Scientist: Our target is an IclR-ED domain-containing protein from Variovorax guangxiensis, possibly just one domain of it: MRPLQQFIADLRFETEEALASRQPRGLITANIAVCCVPVAAANGETFVVYTVNGKRTTLGEAARQMKAAADAATNG

The starting binder is an antibody Fv, numbered sequentially along each chain: VH: QVQLVESGGVVVQPGGSLRLSCAASGFNLKKSDMHWVRQAPGKGLEWVSLISGWLKITHYSDSVKGRFTISRDNSKNSLYLQMNSLRTEDTALYYCAKMDIDDEEEEEVYAWGQGTLVTVSS VL: QSVLTQPPSASGTPGQRVTISCSGSSANLRPFDVNWYQHLPGTAPKLLIYSDDLRPSGVPDRFSGSKSGTSASLAISGLQSEDEADYYCAAEYNARDYVFGGGTKLTVL

How does it sit?

Colleague: The structures and binding changes here are all computed, with nothing measured. The heavy chain lies along the target's first helix. Its Asp33 forms a salt bridge with Arg12, Trp54 rests on Gln6 and Ala9, and Leu55 and Ile57 cover Phe13. His59 hydrogen-bonds to Glu16, and CDR-H3 reaches Pro3 and Gln5. On the light chain, Pro31 and Phe32 meet target Phe47 on a strand, while Asp33 and Ser51 hydrogen-bond to Thr58 and Arg64, respectively.

Scientist: What does the first round, heavy-chain Ile57→Gln, do?

Colleague: Predicted binding is essentially unchanged, so the start remains the incumbent. In CDR-H2, isoleucine lies against target Phe13 and Glu16, whereas glutamine only brushes them and Arg12. Small gains elsewhere may offset that.

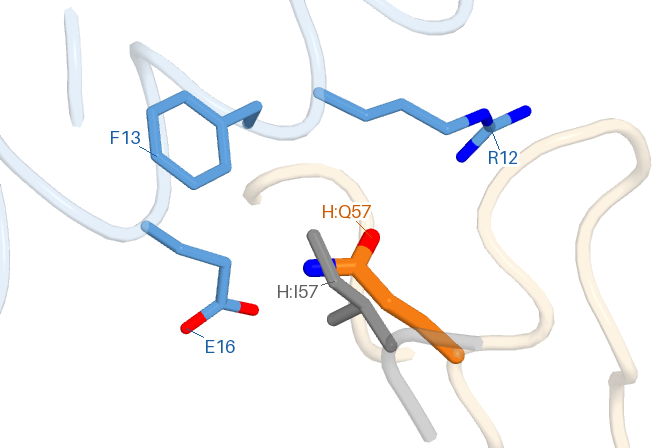
Heavy-chain Ile57→Gln near target Arg12, Phe13 and Glu16, with the old side chain gray, the new one orange and target residues blue. Throughout, dashed lines are the polar contacts of just the one model drawn; the text goes by what most predictions agree on, which may be fewer bonds.

Scientist: And heavy-chain Leu50→Val + Trp54→Phe?

Colleague: It ties by the score, and the incumbent stays. Val50 loses a faint contact with target Arg12, and the pose shifts, putting Phe54 against Phe13 and Glu16. Heavy-chain Ser52 gains a hydrogen bond to Glu16 as His59 loses one, so contacts seem merely traded.

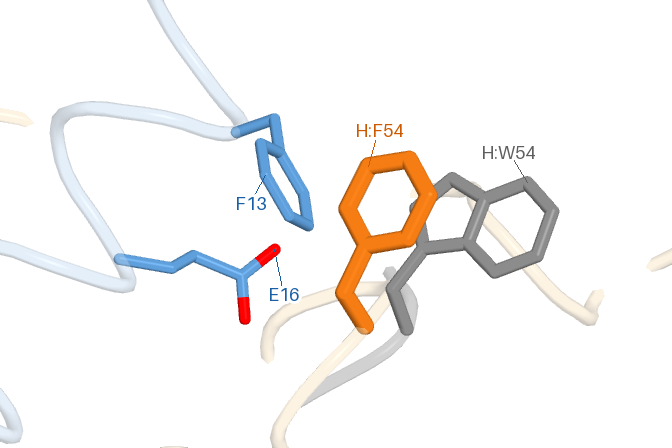
Heavy-chain Trp54→Phe beside target Phe13 and Glu16, with the old binder overlaid on the new pose.

Scientist: What about light-chain Pro31→Ser + Phe32→Tyr?

Colleague: Predicted binding is much stronger, and this becomes the incumbent. These CDR-L1 positions give up their contacts with target Phe47 and Val49. Ser31 now hydrogen-bonds to Arg56 and the Val48 backbone, and pairs backbone to backbone with Leu59. Tyr32 hydrogen-bonds to Tyr50 and nestles against it and Leu59, while light-chain Ser26 and Ala27 take over Phe47. Serine supplies a hydroxyl and a backbone NH that proline lacks, and tyrosine adds a hydroxyl to the ring. Both plausibly help, but I can't divide the credit.

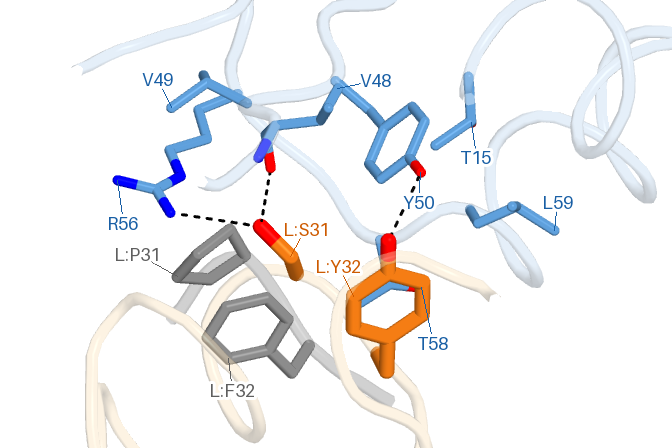
Light-chain Pro31→Ser + Phe32→Tyr among target Val48, Tyr50, Arg56 and Leu59.

Scientist: How does light-chain Asp33→Gln fare?

Colleague: It is inferior by the score. In the incumbent, this aspartate hydrogen-bonds to target Thr58 and forms a salt bridge with Arg64. Neutral glutamine just leans on Thr58 and Gly60, and light-chain Ser51 also loses its bond to Arg64. The negative charge probably matters here.

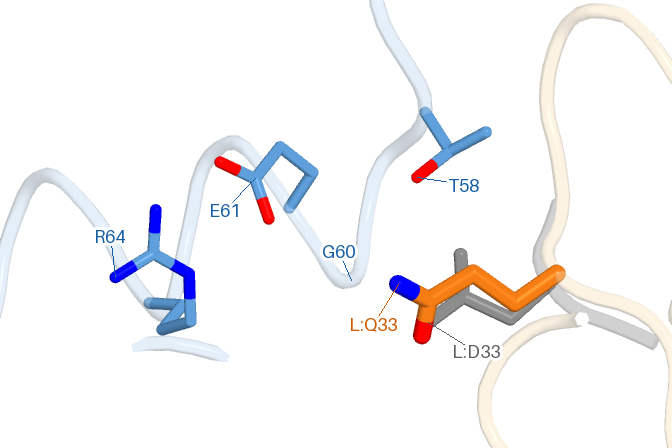
Light-chain Asp33→Gln near target Thr58, Gly60 and Arg64.

Scientist: Take heavy-chain Trp54→Tyr + light-chain Tyr32→Ile.

Colleague: Predicted binding weakens. Tyr54 keeps tryptophan's contacts with target Gln6 and Ala9 and adds Gln5. Ile32 loses Tyr50 and Leu59, only grazing Thr58, and light-chain Ser26 and Ala27 leave Phe47. I suspect the missing ring and hydroxyl at 32, though the swaps come together.

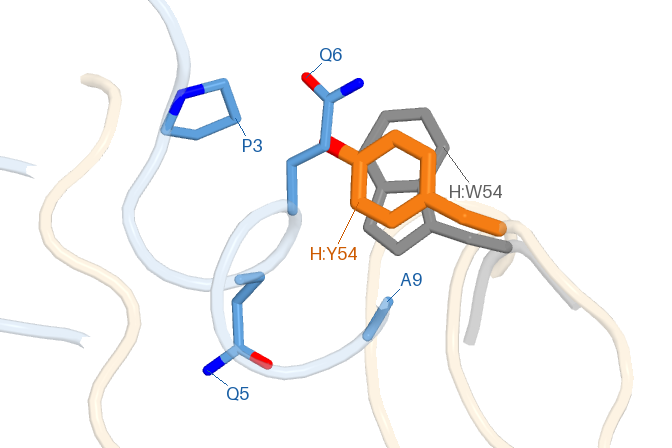
Heavy-chain Trp54→Tyr beside target Pro3, Gln5, Gln6 and Ala9.

Scientist: And light-chain Ala27→Asp + Tyr93→Arg?

Colleague: That pair is far inferior by the score. In CDR-L3, Arg93 replaces tyrosine's hydrogen bond and packing against target Glu45 with a salt bridge. But Asp27 abandons Phe47 and hardly reaches Arg56, and light-chain Tyr32 loses its bond to Tyr50. A carboxylate may be a poor neighbor for the Phe47 ring.

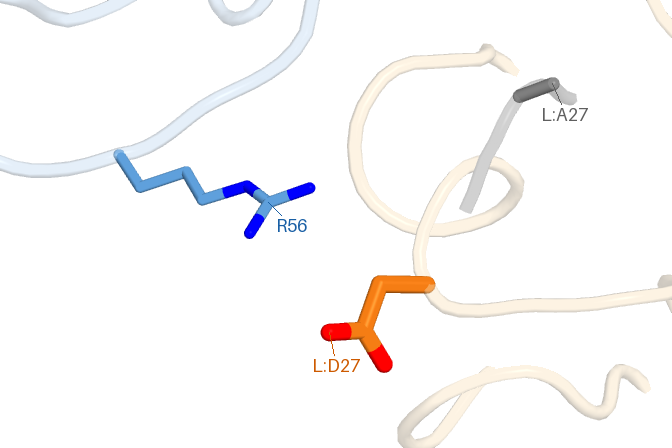
Light-chain Ala27→Asp near target Arg56, with the old binder overlaid on the new pose.

Scientist: What happens with light-chain Ser31→Asp?

Colleague: Predicted binding is much weaker. Aspartate forms a salt bridge with target Arg56 but gives up serine's contacts with Val48, Tyr50 and Leu59. Light-chain Ser26 and Tyr32 lose hydrogen bonds too. Serine's small hydroxyl can donate a hydrogen bond to the target's backbone, which a carboxylate cannot, and one charge pair apparently doesn't repay the loss.

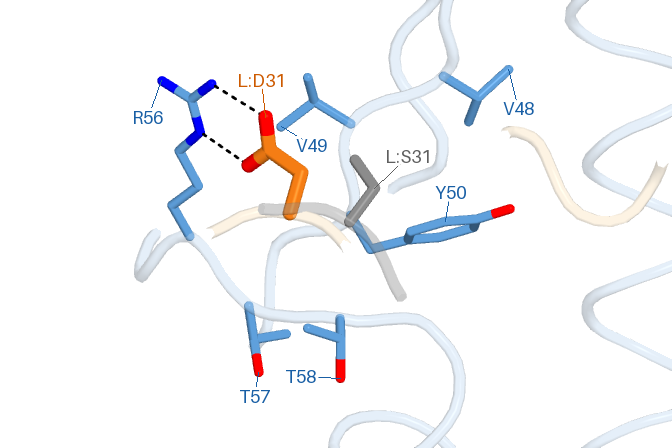
Light-chain Ser31→Asp among target Val48, Tyr50 and Arg56.

Scientist: How about light-chain Ala27→Leu + Tyr32→Thr?

Colleague: By the score, it is far inferior. Leu27 still sits against target Phe47, as alanine does. Thr32 loses Tyr50 and Leu59 and only skims Thr58, while light-chain Ser26 detaches. A hydroxyl on so short a side chain seems no substitute for tyrosine, although leucine's bulk could contribute.

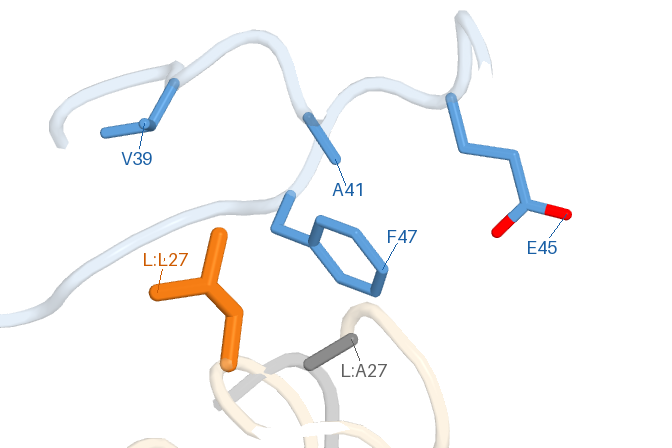
Light-chain Ala27→Leu near target Val39, Ala41, Glu45 and Phe47.

Scientist: And light-chain Asp33→Thr + Asn94→Met?

Colleague: Predicted binding is far weaker, with no reliable placement of the antibody from which to read new contacts. The swaps remove the charge facing target Arg64 and replace the asparagine that hydrogen-bonds to the Thr46 backbone. Either could matter.

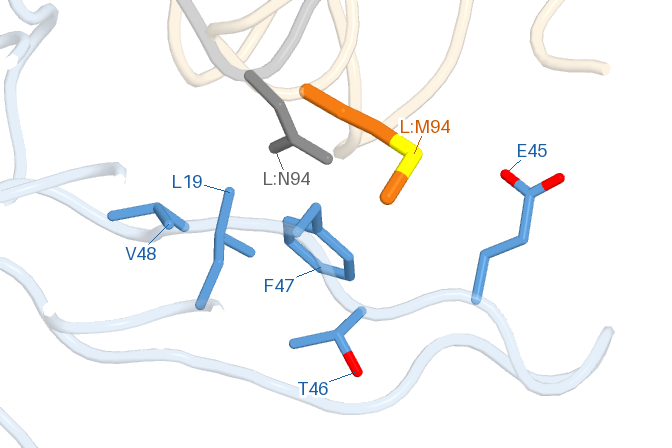
Light-chain Asn94→Met near target Leu19, Thr46, Phe47 and Val48.

Scientist: What comes of light-chain Ser26→Arg + Tyr32→Lys?

Colleague: The result is far inferior by the score, and its pose is too uncertain to interpret. In the incumbent, Ser26 contacts target Phe47 and Arg56, and Tyr32 holds Tyr50 and Leu59. Two added positive charges near Arg56 might be repelled, but that is only inference.

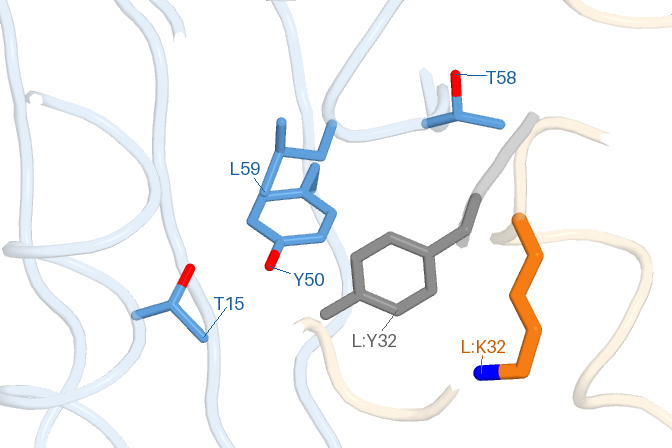
Light-chain Tyr32→Lys near target Tyr50, Thr58 and Leu59.

Scientist: Consider light-chain Ser51→Pro, in CDR-L2.

Colleague: It makes predicted binding much weaker. Serine hydrogen-bonds to target Arg64, while proline has no hydroxyl and makes only glancing contact. Light-chain Ser26 and Ala27 also come off Phe47, so the rigid ring may disturb how the chain sits.

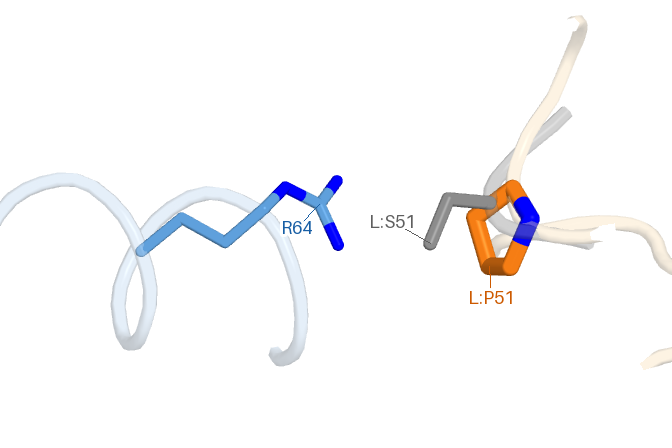
Light-chain Ser51→Pro beside target Arg64.

Scientist: And heavy-chain Asp33→Leu + light-chain Tyr32→Leu?

Colleague: This design is far inferior by the score. Leu33 cannot keep the salt bridge with target Arg12, and Leu32 trades Tyr50 and Leu59 for a faint touch on Thr58. The pose shifts, with CDR-H2 losing contacts to Gln6 and Phe13. Both chains lose a polar anchor, so I can't blame one alone.

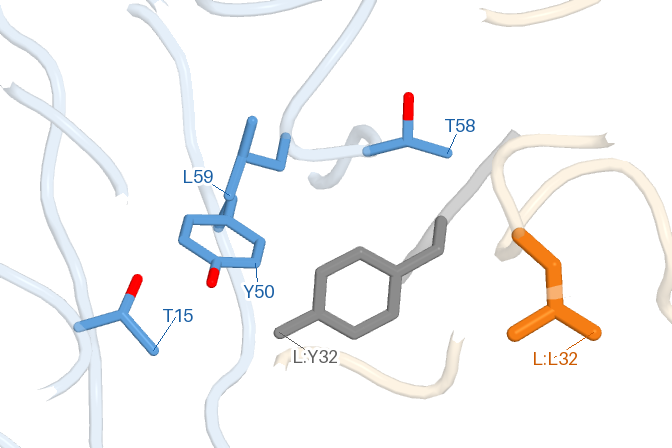
Light-chain Tyr32→Leu near target Tyr50, Thr58 and Leu59.

Scientist: What does light-chain Ser26→Gly do?

Colleague: Predicted binding becomes much weaker. Serine lies against target Phe47 and hydrogen-bonds through its backbone to Arg56, but glycine holds neither. Losing the side chain removes packing, and the extra flexibility may unsettle that backbone bond.

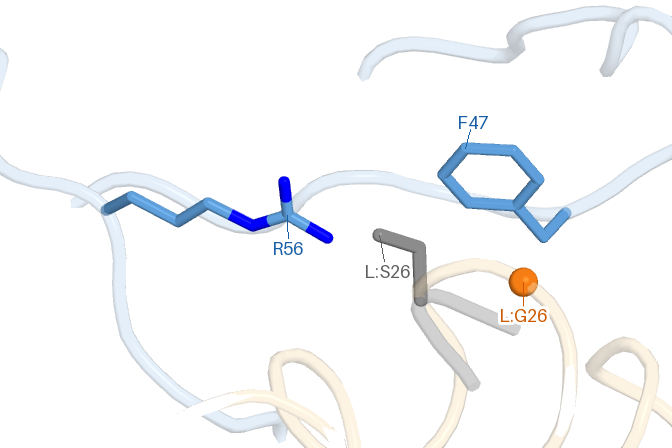
Light-chain Ser26→Gly near target Phe47 and Arg56.

Scientist: How does light-chain Tyr32→Ala + Asn94→Val do?

Colleague: It is far inferior by the score, and no dependable pose emerges. Alanine lacks the ring and hydroxyl that meet target Tyr50, and valine lacks asparagine's amide near the Thr46 backbone. Their separate effects are unknown.

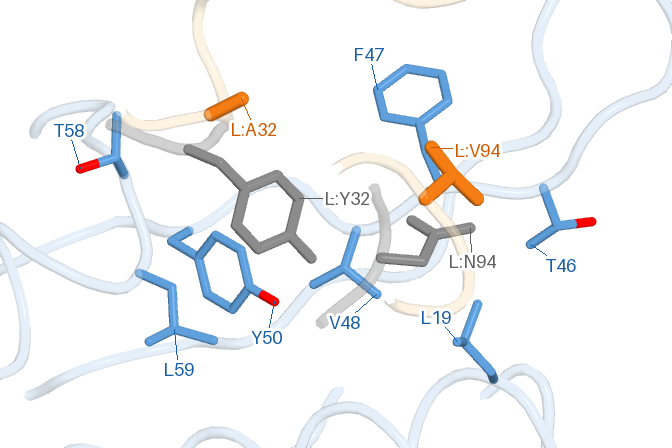
Light-chain Tyr32→Ala + Asn94→Val near target Thr46, Phe47, Tyr50 and Leu59.

Scientist: What about heavy-chain Ile57→Gln on the present incumbent?

Colleague: Predicted binding is stronger, making this the new incumbent. Here isoleucine has no stable target contact, and glutamine only brushes Glu16, so the contacts don't explain the gain. Unlike in the first round, there is no Phe13 packing to give up, which may be why a polar side chain now pays.

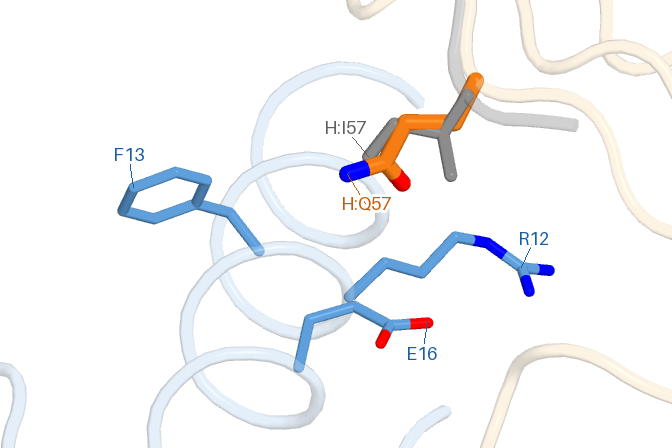
Heavy-chain Ile57→Gln near target Arg12, Phe13 and Glu16.

Scientist: And heavy-chain Asp102→Thr + Glu104→Asp?

Colleague: The two designs are about level by the score, so the incumbent stays. In CDR-H3, Thr102 turns a faint contact with target Gln5 into a hydrogen bond and also meets Ile8. The shorter Asp104 keeps Pro3 but loses glutamate's salt bridge with Lys67. Gain and loss may cancel.

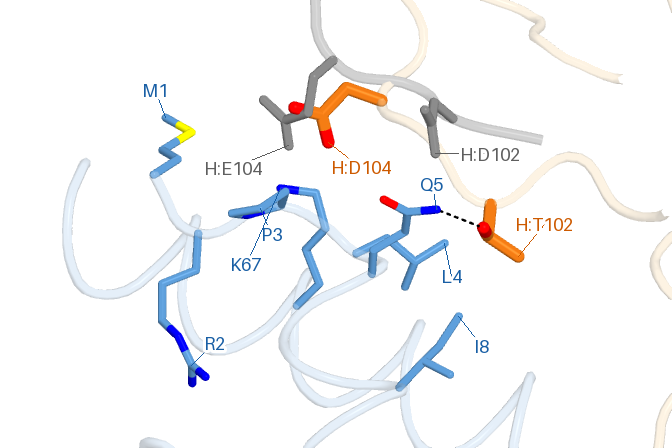
Heavy-chain Asp102→Thr + Glu104→Asp near target Pro3, Gln5, Ile8 and Lys67.

Scientist: Which design is best overall?

Colleague: The one carrying light-chain Pro31→Ser + Phe32→Tyr and heavy-chain Ile57→Gln. Its predicted binding is much stronger than the start's, with a confidently modelled interface. Its sequence is: VH: QVQLVESGGVVVQPGGSLRLSCAASGFNLKKSDMHWVRQAPGKGLEWVSLISGWLKQTHYSDSVKGRFTISRDNSKNSLYLQMNSLRTEDTALYYCAKMDIDDEEEEEVYAWGQGTLVTVSS VL: QSVLTQPPSASGTPGQRVTISCSGSSANLRSYDVNWYQHLPGTAPKLLIYSDDLRPSGVPDRFSGSKSGTSASLAISGLQSEDEADYYCAAEYNARDYVFGGGTKLTVL

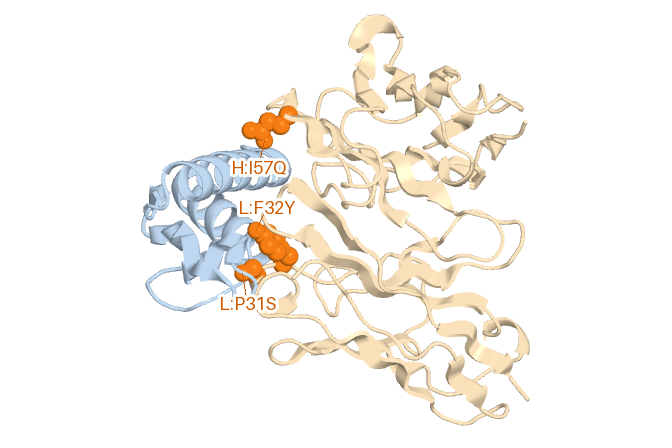
The final complex, with the target pale blue, the binder pale orange and side chains that differ from the start as orange spheres.

Scientist: So what does this target want from a binder?

Colleague: The predictions favor a closely fitted CDR-L1. That means light-chain Ser26 and Ala27 against target Phe47, a small hydroxyl at 31 bonding to Val48 and Arg56, and tyrosine at 32 against Tyr50 and Leu59. They also favor light-chain Asp33 and Ser51 facing Arg64. The modelled interface further uses light-chain Asn94 on the target's strand backbone, and heavy-chain Asp33 and light-chain Glu92 against Arg12. Heavy-chain 54, 102 and 104 look more tolerant, and glutamine suits heavy-chain 57 in this setting.

In the light chain, the predictions argue against glycine at 26, aspartate at 31, losing the charge at 33 and proline at 51. Every design replacing Tyr32 is also inferior by the score, though each carries a second swap. Above all, avoid trading several well-fitted hydrogen bonds and packing contacts for one new salt bridge.